Tuning a minibinder against a mosquito papain-family protein

The target is a peptidase C1A papain C-terminal domain-containing protein from mosquitoes (Culicidae), and the sequence here may be just one domain of it. Its binding site spans a helix and the neighboring strands and loops.

Target sequence: LFQAGTCRFNPDLAICNISDWGILPKKEDALAFAVWKIGPVAVSLNAEPKSFQLYQSGIYDSADCDSSKLNHAVLVVGYTPTYWIIKNWWGTWGENGYMRIVRGKNMCGIANYAAYCTIK

Starting minibinder, 70 residues: MTITPTYQRSGNRYMFELTVTYDDGSTAEMLALAEVDDDGDIHVDRNPEDTNETVSDERLSAVVKDALNQ

Co-folded model of the target and the binder:
């Protein structure tokens, strides 16, 4: 029996089997652990601030990004102790399609709805 | 010391949040990830960013497995 457990945000995770996908606790440390052990994680965040939309480089850290508004989905593909690396789908926006975004402040609500594919 | 596990299940994976309570009342938080394979065996990973040396890998695994067998 076929069931598409595809994570909508990343076709590289499209090989999910029927074991479903999971929602992470709303904690940035859990997000980092999941990225380390499982792989890229789809997150929802607030991309509406102009500072986000006009981002070009550096570590994004803006008080304007309301963490309670989740309106855009991106893929967290890596991290350091101080920032996340996200892959967006807006062409060459930011750092050639990527953004470094501060870790530790739940910036833009990055940890509020994080999902990954469960692979058997 | 006392280790109090809580977890969220997603398919065959369980993200554990563990509260370690020491005799002086202070606490520390740890994360663990449990994965149940096709044979039913439980594999436990410690959060690699965890620097807490008061909980051995053996004790961590035992606490996690006990929680899932209840």
């Amino acid at each position: 029996l076929f069931q598409a457990g595809t994570c909508r945000f990343n076709p590289d995770l499209a090989i999910c089997n029927i074991s479903d996908w999971g929602i992470l606790p709303k904690k940035e440390d859990a997000l980092a652990f999941a990225v380390w052990k499982i792989g890229p994680v789809a997150v929802s965040l607030n991309a509406e601030p102009k500072s986000f939309q006009l981002y070009q480089s550096g570590i994004y850290d803006s008080a304007d990004c309301d963490s309670s508004k989740l309106n855009h989905a991106v893929l967290v593909v890596g991290y350091t102790p101080t920032y996340w690396i996200i892959k967006n789908w807006w062409g060459t926006w930011g750092e050639n399609g990527y953004m470094r975004i501060v870790r530790g402040k739940n910036m833009c609500g990055i940890a509020n709805y994080a999902a990954y594919c469960t692979i058997k | 010391m006392t280790i109090t596990p809580t977890y969220q299940r997603s398919g065959n994976r369980y993200m554990f949040e563990l509260t370690v309570t020491y005799d002086d009342g202070s606490t520390a938080e740890m994360l663990a990830l449990a994965e149940v394979d096709d044979d039913g065996d439980i594999h436990v990973d410690r959060n690699p960013e965890d620097t807490n040396e008061t909980v051995s890998d053996e004790r961590l695994s035992a606490v996690v497995k006990d929680a899932l067998n209840q």

On the target, the helix presents D29, A30, F33, A34, W36, K37 and I38. Nearby are a strand running from D20 to I23, Y116 on another strand, and loop residues L24, P25, K27 and R103. None of these binders has been made or tested, so the structures and binding effects are all predictions. Each mutant is built from the running best and compared with it, beginning with the starting design.

1. What does L33I, in the binder's third strand, do? Result: predicted affinity rises, and this mutant becomes the running best. Leucine rests against target F33, K37 and I38, while isoleucine keeps only the first two. Elsewhere, binder E35 gains a salt bridge to target K37, and binder S10 a hydrogen bond to the backbone of target G22. The benefit may come from how the whole sheet settles.

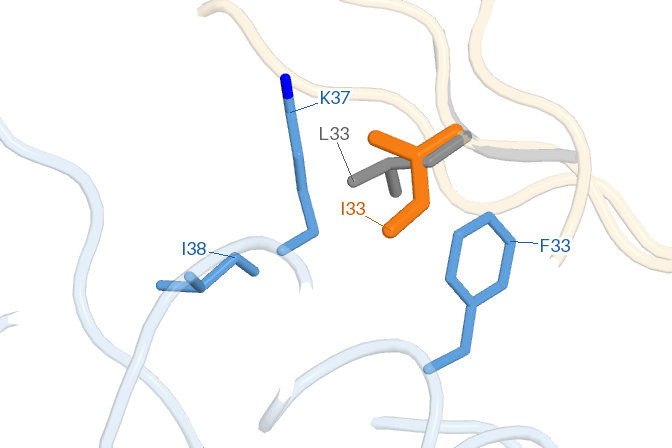
L33I beside target F33, K37 and I38, with the old side chain in gray, the new one in orange and target residues in blue. Here and below, any dashes link polar atoms that lie close in one sampled model; the description keeps to bonds found in a majority of the models.

2. How does L31Y, on the same strand, fare? Result: it ranks lower. Leucine lies against target D29, A30 and F33. Tyrosine leaves D29 and extends to target P25 and K27, and binder E17 loses its salt bridge to K27. The larger ring may disturb that pairing.

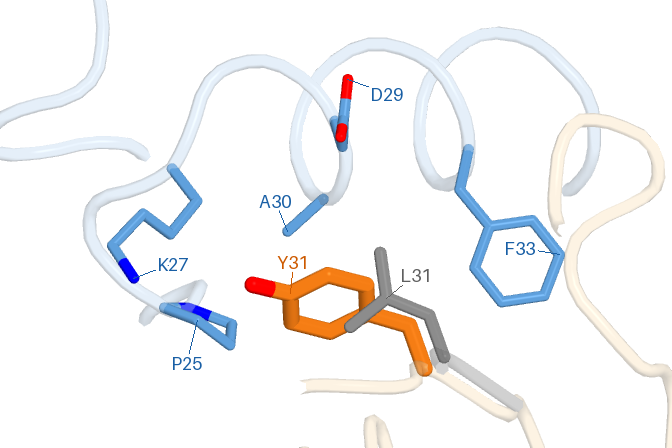
L31Y with target P25, K27, D29, A30 and F33.

3. What happens with M15F, in the second strand? Result: the mutant ranks higher, so the running best now carries L33I and M15F. Methionine touches target P25 and F33, whereas phenylalanine sits among L24, P25, A34 and Y116. A rigid, nonpolar ring plausibly fills this hydrophobic patch better than a flexible chain. Binder Q8 and S10 also gain hydrogen bonds to the backbone of target I23.

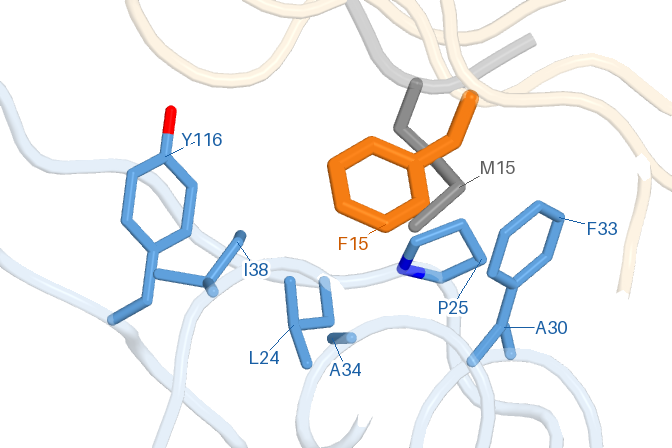
M15F among target L24, P25, F33, A34 and Y116.

4. Does Q8I, in the first strand, help or hurt? Result: predicted affinity falls. Isoleucine keeps glutamine's contact with target P25 and adds L24, but its side chain cannot hydrogen-bond to the I23 backbone. A backbone bond between binder G11 and target W21 also disappears. The added nonpolar contact seems not to make up for the altered fit along this strand.

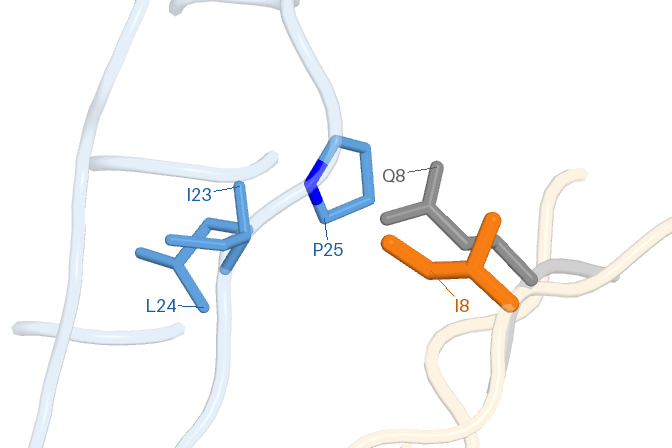
Q8I next to target I23, L24 and P25.

5. What is the effect of F15R? Result: predicted affinity falls steeply. The mutant cannot be placed reliably on the target, so there are no new contacts to inspect. A likely cause is the cost of burying a charge where phenylalanine meets target L24, P25, A34 and Y116.

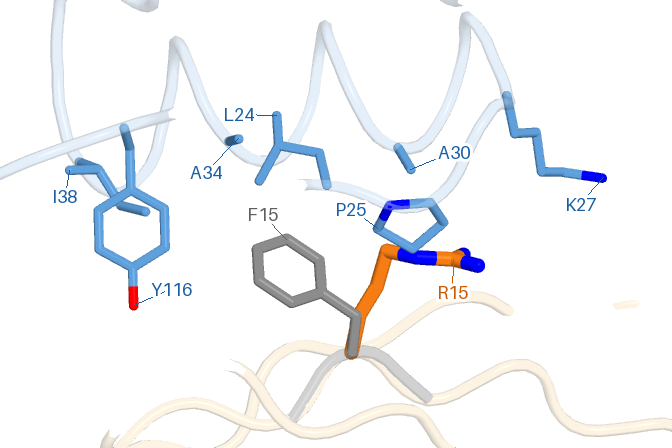
F15R laid onto the earlier design's pose, with target L24, P25, A34 and Y116.

6. Where does A32F, in the third strand, leave the design? Result: it ranks far lower. Both alanine and phenylalanine only graze target F33, so local contacts do not explain the drop. Farther away, binder Q8 and S10 lose their hydrogen bonds to target I23, and S10 shifts to target W21, which suggests that the added bulk changes how the binder sits.

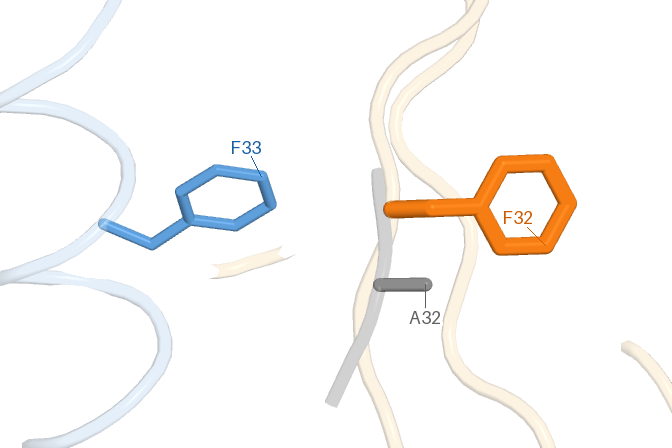
Binder substitution A32F near target F33.

7. What if I33L is paired with the loop substitution N47D? Result: the pair ranks lower. Binder position 33 still touches target F33 and K37, and position 47 still touches F33, so the contacts offer no explanation. Undoing the earlier substitution could matter, as could a new negative charge near target D29, but this mutant cannot separate the two.

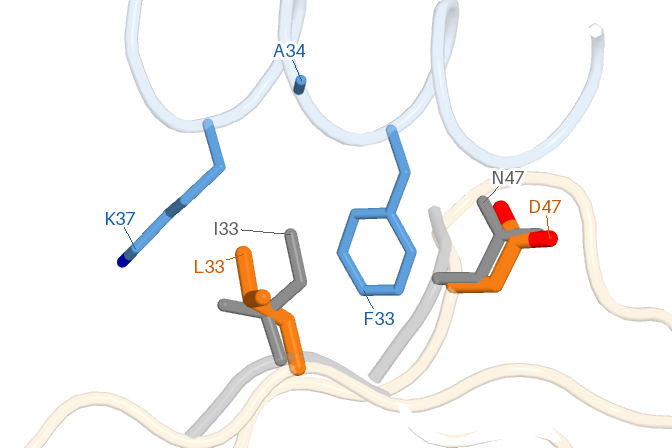
I33L and N47D with target F33, A34 and K37.

8. How does the binder respond to L31H? Result: there is a large fall in predicted affinity. In the running best, leucine touches target D29 and F33, and histidine retains only F33. Binder D45 also loses contact with that ring, and hydrogen bonds from binder Q8 and G11 to the target strand vanish. A polar ring is probably a poor replacement for leucine's nonpolar shape here.

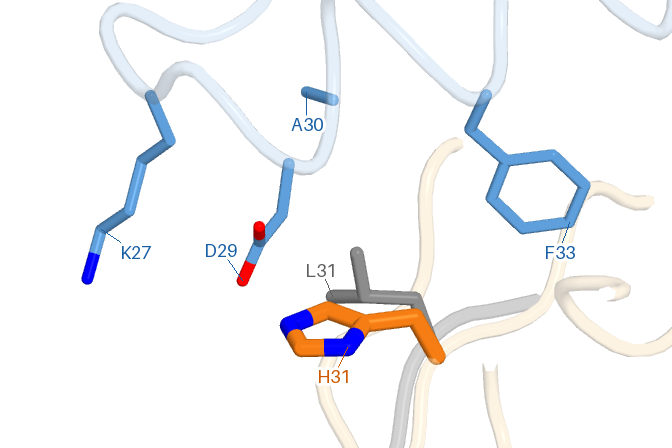
L31H with target K27, D29, A30 and F33.

9. What comes of combining S10F, in the first strand, with N47D? Result: predicted affinity falls. Serine hydrogen-bonds to the backbone of target I23 and, through its own backbone, to Y116. Phenylalanine gives up both bonds and lies against target W21, G22 and Y116, while binder D47 stays on target F33. The lost bonds may contribute, but neither substitution is tested alone.

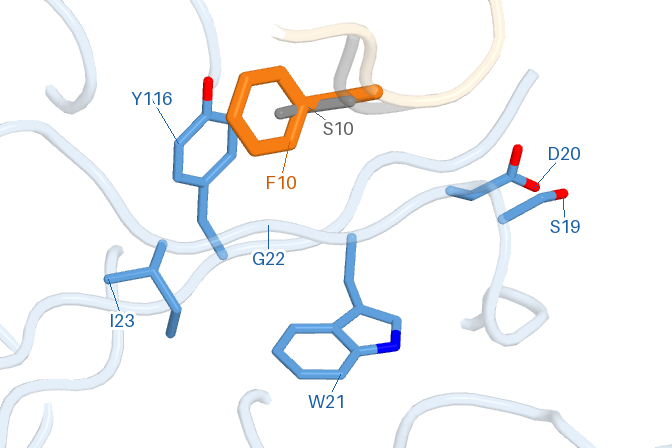
S10F with target W21, G22, I23 and Y116, the old binder laid onto the new pose.

10. Which way does Q8V move the prediction? Result: the mutant ranks much lower. Valine touches only target P25, and both the side-chain bond to target I23 and the bond between binder G11 and target W21 are lost. Isoleucine has the same losses but also reaches target L24, which may explain why the shorter valine costs more.

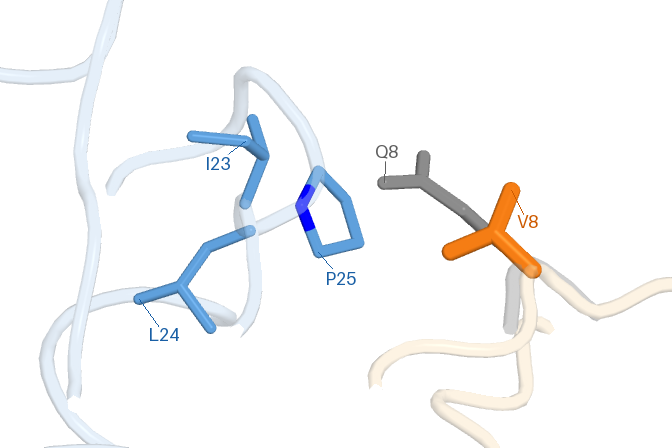
Q8V next to target I23, L24 and P25.

11. What do A32L and the loop substitution E49M do together? Result: predicted affinity falls sharply. Leucine at binder position 32 hardly reaches target F33, just like alanine. Methionine removes a like-charge pairing with target D29, but it also gives up the salt bridge to R103 and only brushes target A32 and R103. The lost bridge, the bulk at binder position 32, or both could be responsible.

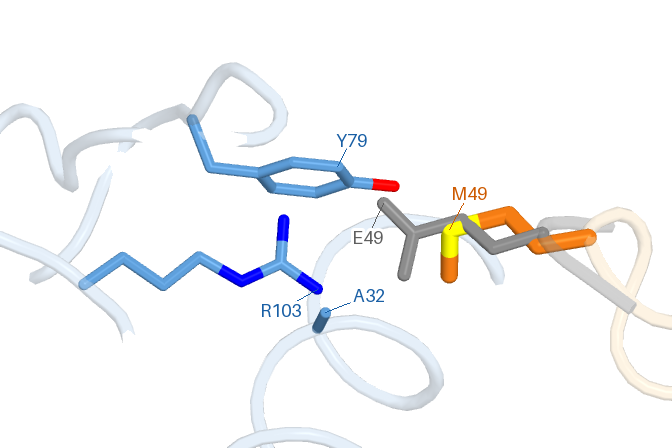
E49M with target A32, Y79 and R103.

12. How does the loop fare with N47R and E49D? Result: this mutant ranks lower. Arginine stays against target F33 and adds a salt bridge to D29. The shorter aspartate, however, loses the bridge to target R103 and finds no stable partner. Binder D45 and P48 also come away from target F33, so the new charge pair may be outweighed by a looser fit around it.

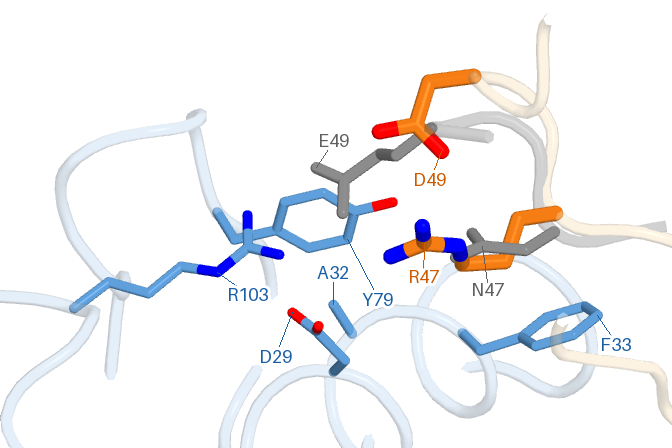
N47R and E49D with target D29, F33 and R103.

13. What about two aromatic substitutions, L31Y and N47F? Result: the design ranks far below the running best. Tyrosine adds target P25, K27 and A30 to leucine's contacts, and phenylalanine reaches target A32 as well as F33. Meanwhile, binder Q8 and S10 lose their bonds to target I23. The rings may gain local contact at the price of shifting the first strand.

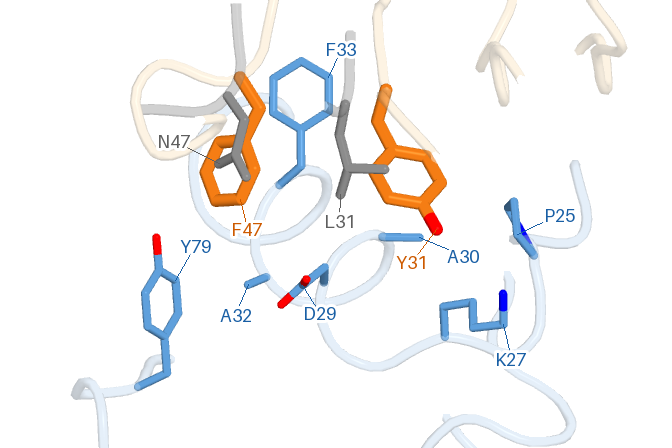
L31Y and N47F with target P25, K27, D29, A30, A32 and F33.

14. What follows from F15P? Result: predicted affinity falls a long way. No dependable bound structure emerges. Proline lacks the aromatic ring that spans target L24, P25, A34 and Y116, and it tends to disrupt strands, so both the interface and the binder's fold may suffer.

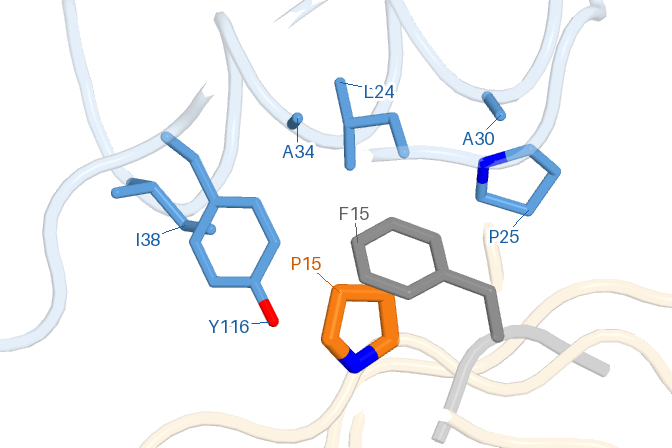
F15P with target L24, P25, A34 and Y116.

15. How do L31S and I33F work as a pair? Result: they rank much lower. Serine leaves target D29 and scarcely meets target F33, while the new phenylalanine has the same partners as isoleucine, target F33 and K37. Losing leucine's nonpolar cover is a plausible cause, though the ring at binder position 33 may share the blame.

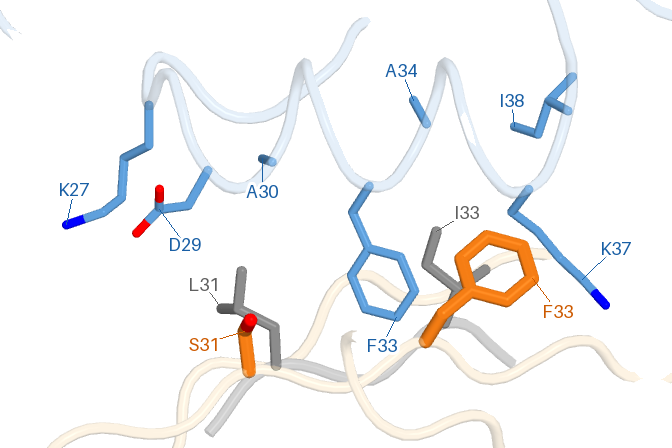
L31S and I33F with target D29, A30, F33, K37 and I38.

16. What does S10L do? Result: predicted affinity falls. Leucine touches target D20, W21 and Y116, but serine's hydrogen bonds to I23 and Y116 are gone, as is the bond between binder G11 and target W21. Together with the S10F mutant, this suggests that a small polar residue suits the target's exposed backbone better than a bulky nonpolar one.

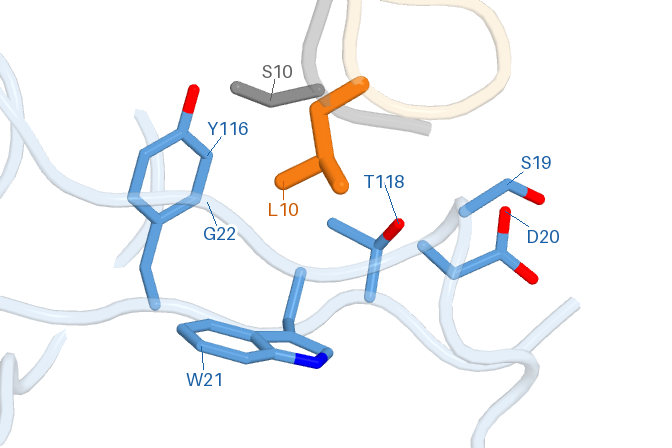
S10L with target D20, W21, G22 and Y116, the old binder laid onto the new pose.

17. What happens when R13Y, in the second strand, comes with I33L? Result: predicted affinity rises, and both substitutions enter the running best. Tyrosine gives up arginine's salt bridge to target D20 but stays against I38 and Y116, where an aromatic ring may fit well. Leucine keeps target F33 and K37, and binder F15 adds target A30. The rise comes despite lost hydrogen bonds from binder Q8 to target I23 and from binder G11 to target W21, so neither appears essential. Earlier results at position 33 hint that tyrosine supplies the gain, but no mutant isolates it.

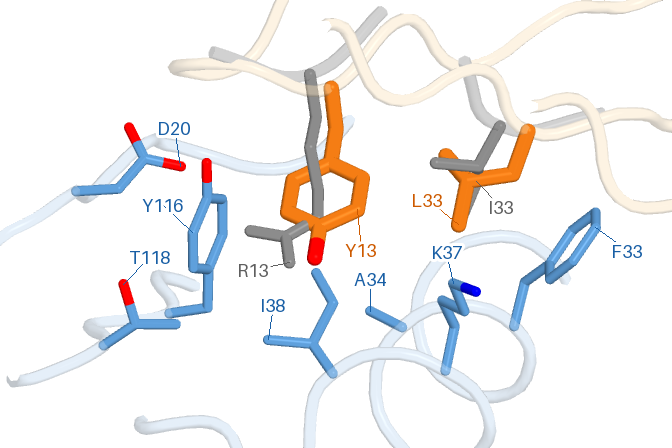
R13Y and I33L with target D20, F33, K37, I38 and Y116.

18. How does R46Y, in the fourth strand, compare? Result: it ranks lower. Either side chain only skims target F33 and W36, and binder Q8 even regains its bond to target I23. The interface contacts leave this drop unexplained.

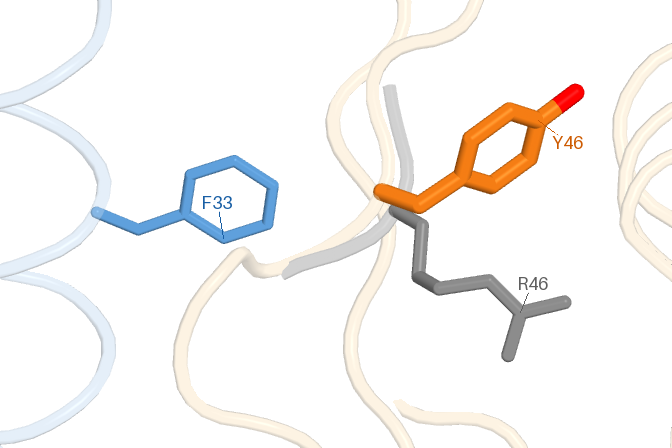
R46Y near target F33.

The best design overall is mutant 17, which ranks far higher than the start and has a confidently predicted interface. It differs from the start only by R13Y and M15F, since position 33 has returned to leucine.

Final sequence: MTITPTYQRSGNYYFFELTVTYDDGSTAEMLALAEVDDDGDIHVDRNPEDTNETVSDERLSAVVKDALNQ

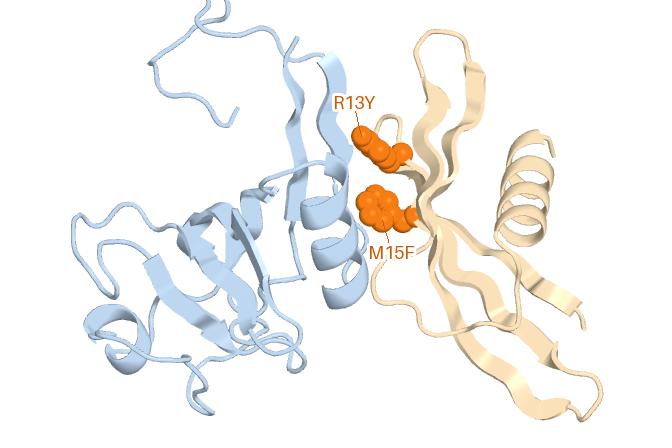
The final complex, with the target in pale blue, the binder in pale orange and the changed side chains, Y13 and F15, as orange spheres.

What does this target want from a binder? The predictions favor a largely nonpolar sheet face laid over its helix and adjoining loop. Phenylalanine at binder position 15 meets target L24, P25, A30 and A34, and the best design places tyrosine at 13 against target I38 and Y116. Leucine at 31 and leucine or isoleucine at 33 cover target F33, helped by binder D45, N47 and P48.

Around that core, the predictions favor polar residues: serine at 10 for hydrogen bonds to target I23 and Y116, and glutamine at 8 beside target P25. The best design also keeps binder E17, D45 and E49 paired with target K27, K37 and R103, respectively. The changes to avoid are arginine or proline at 15, tyrosine or histidine at 31, nonpolar replacements at 8 and 10, bulk at 32 and tyrosine at 46. Mutants altering 47 or 49 also rank lower, though those substitutions appear only in pairs.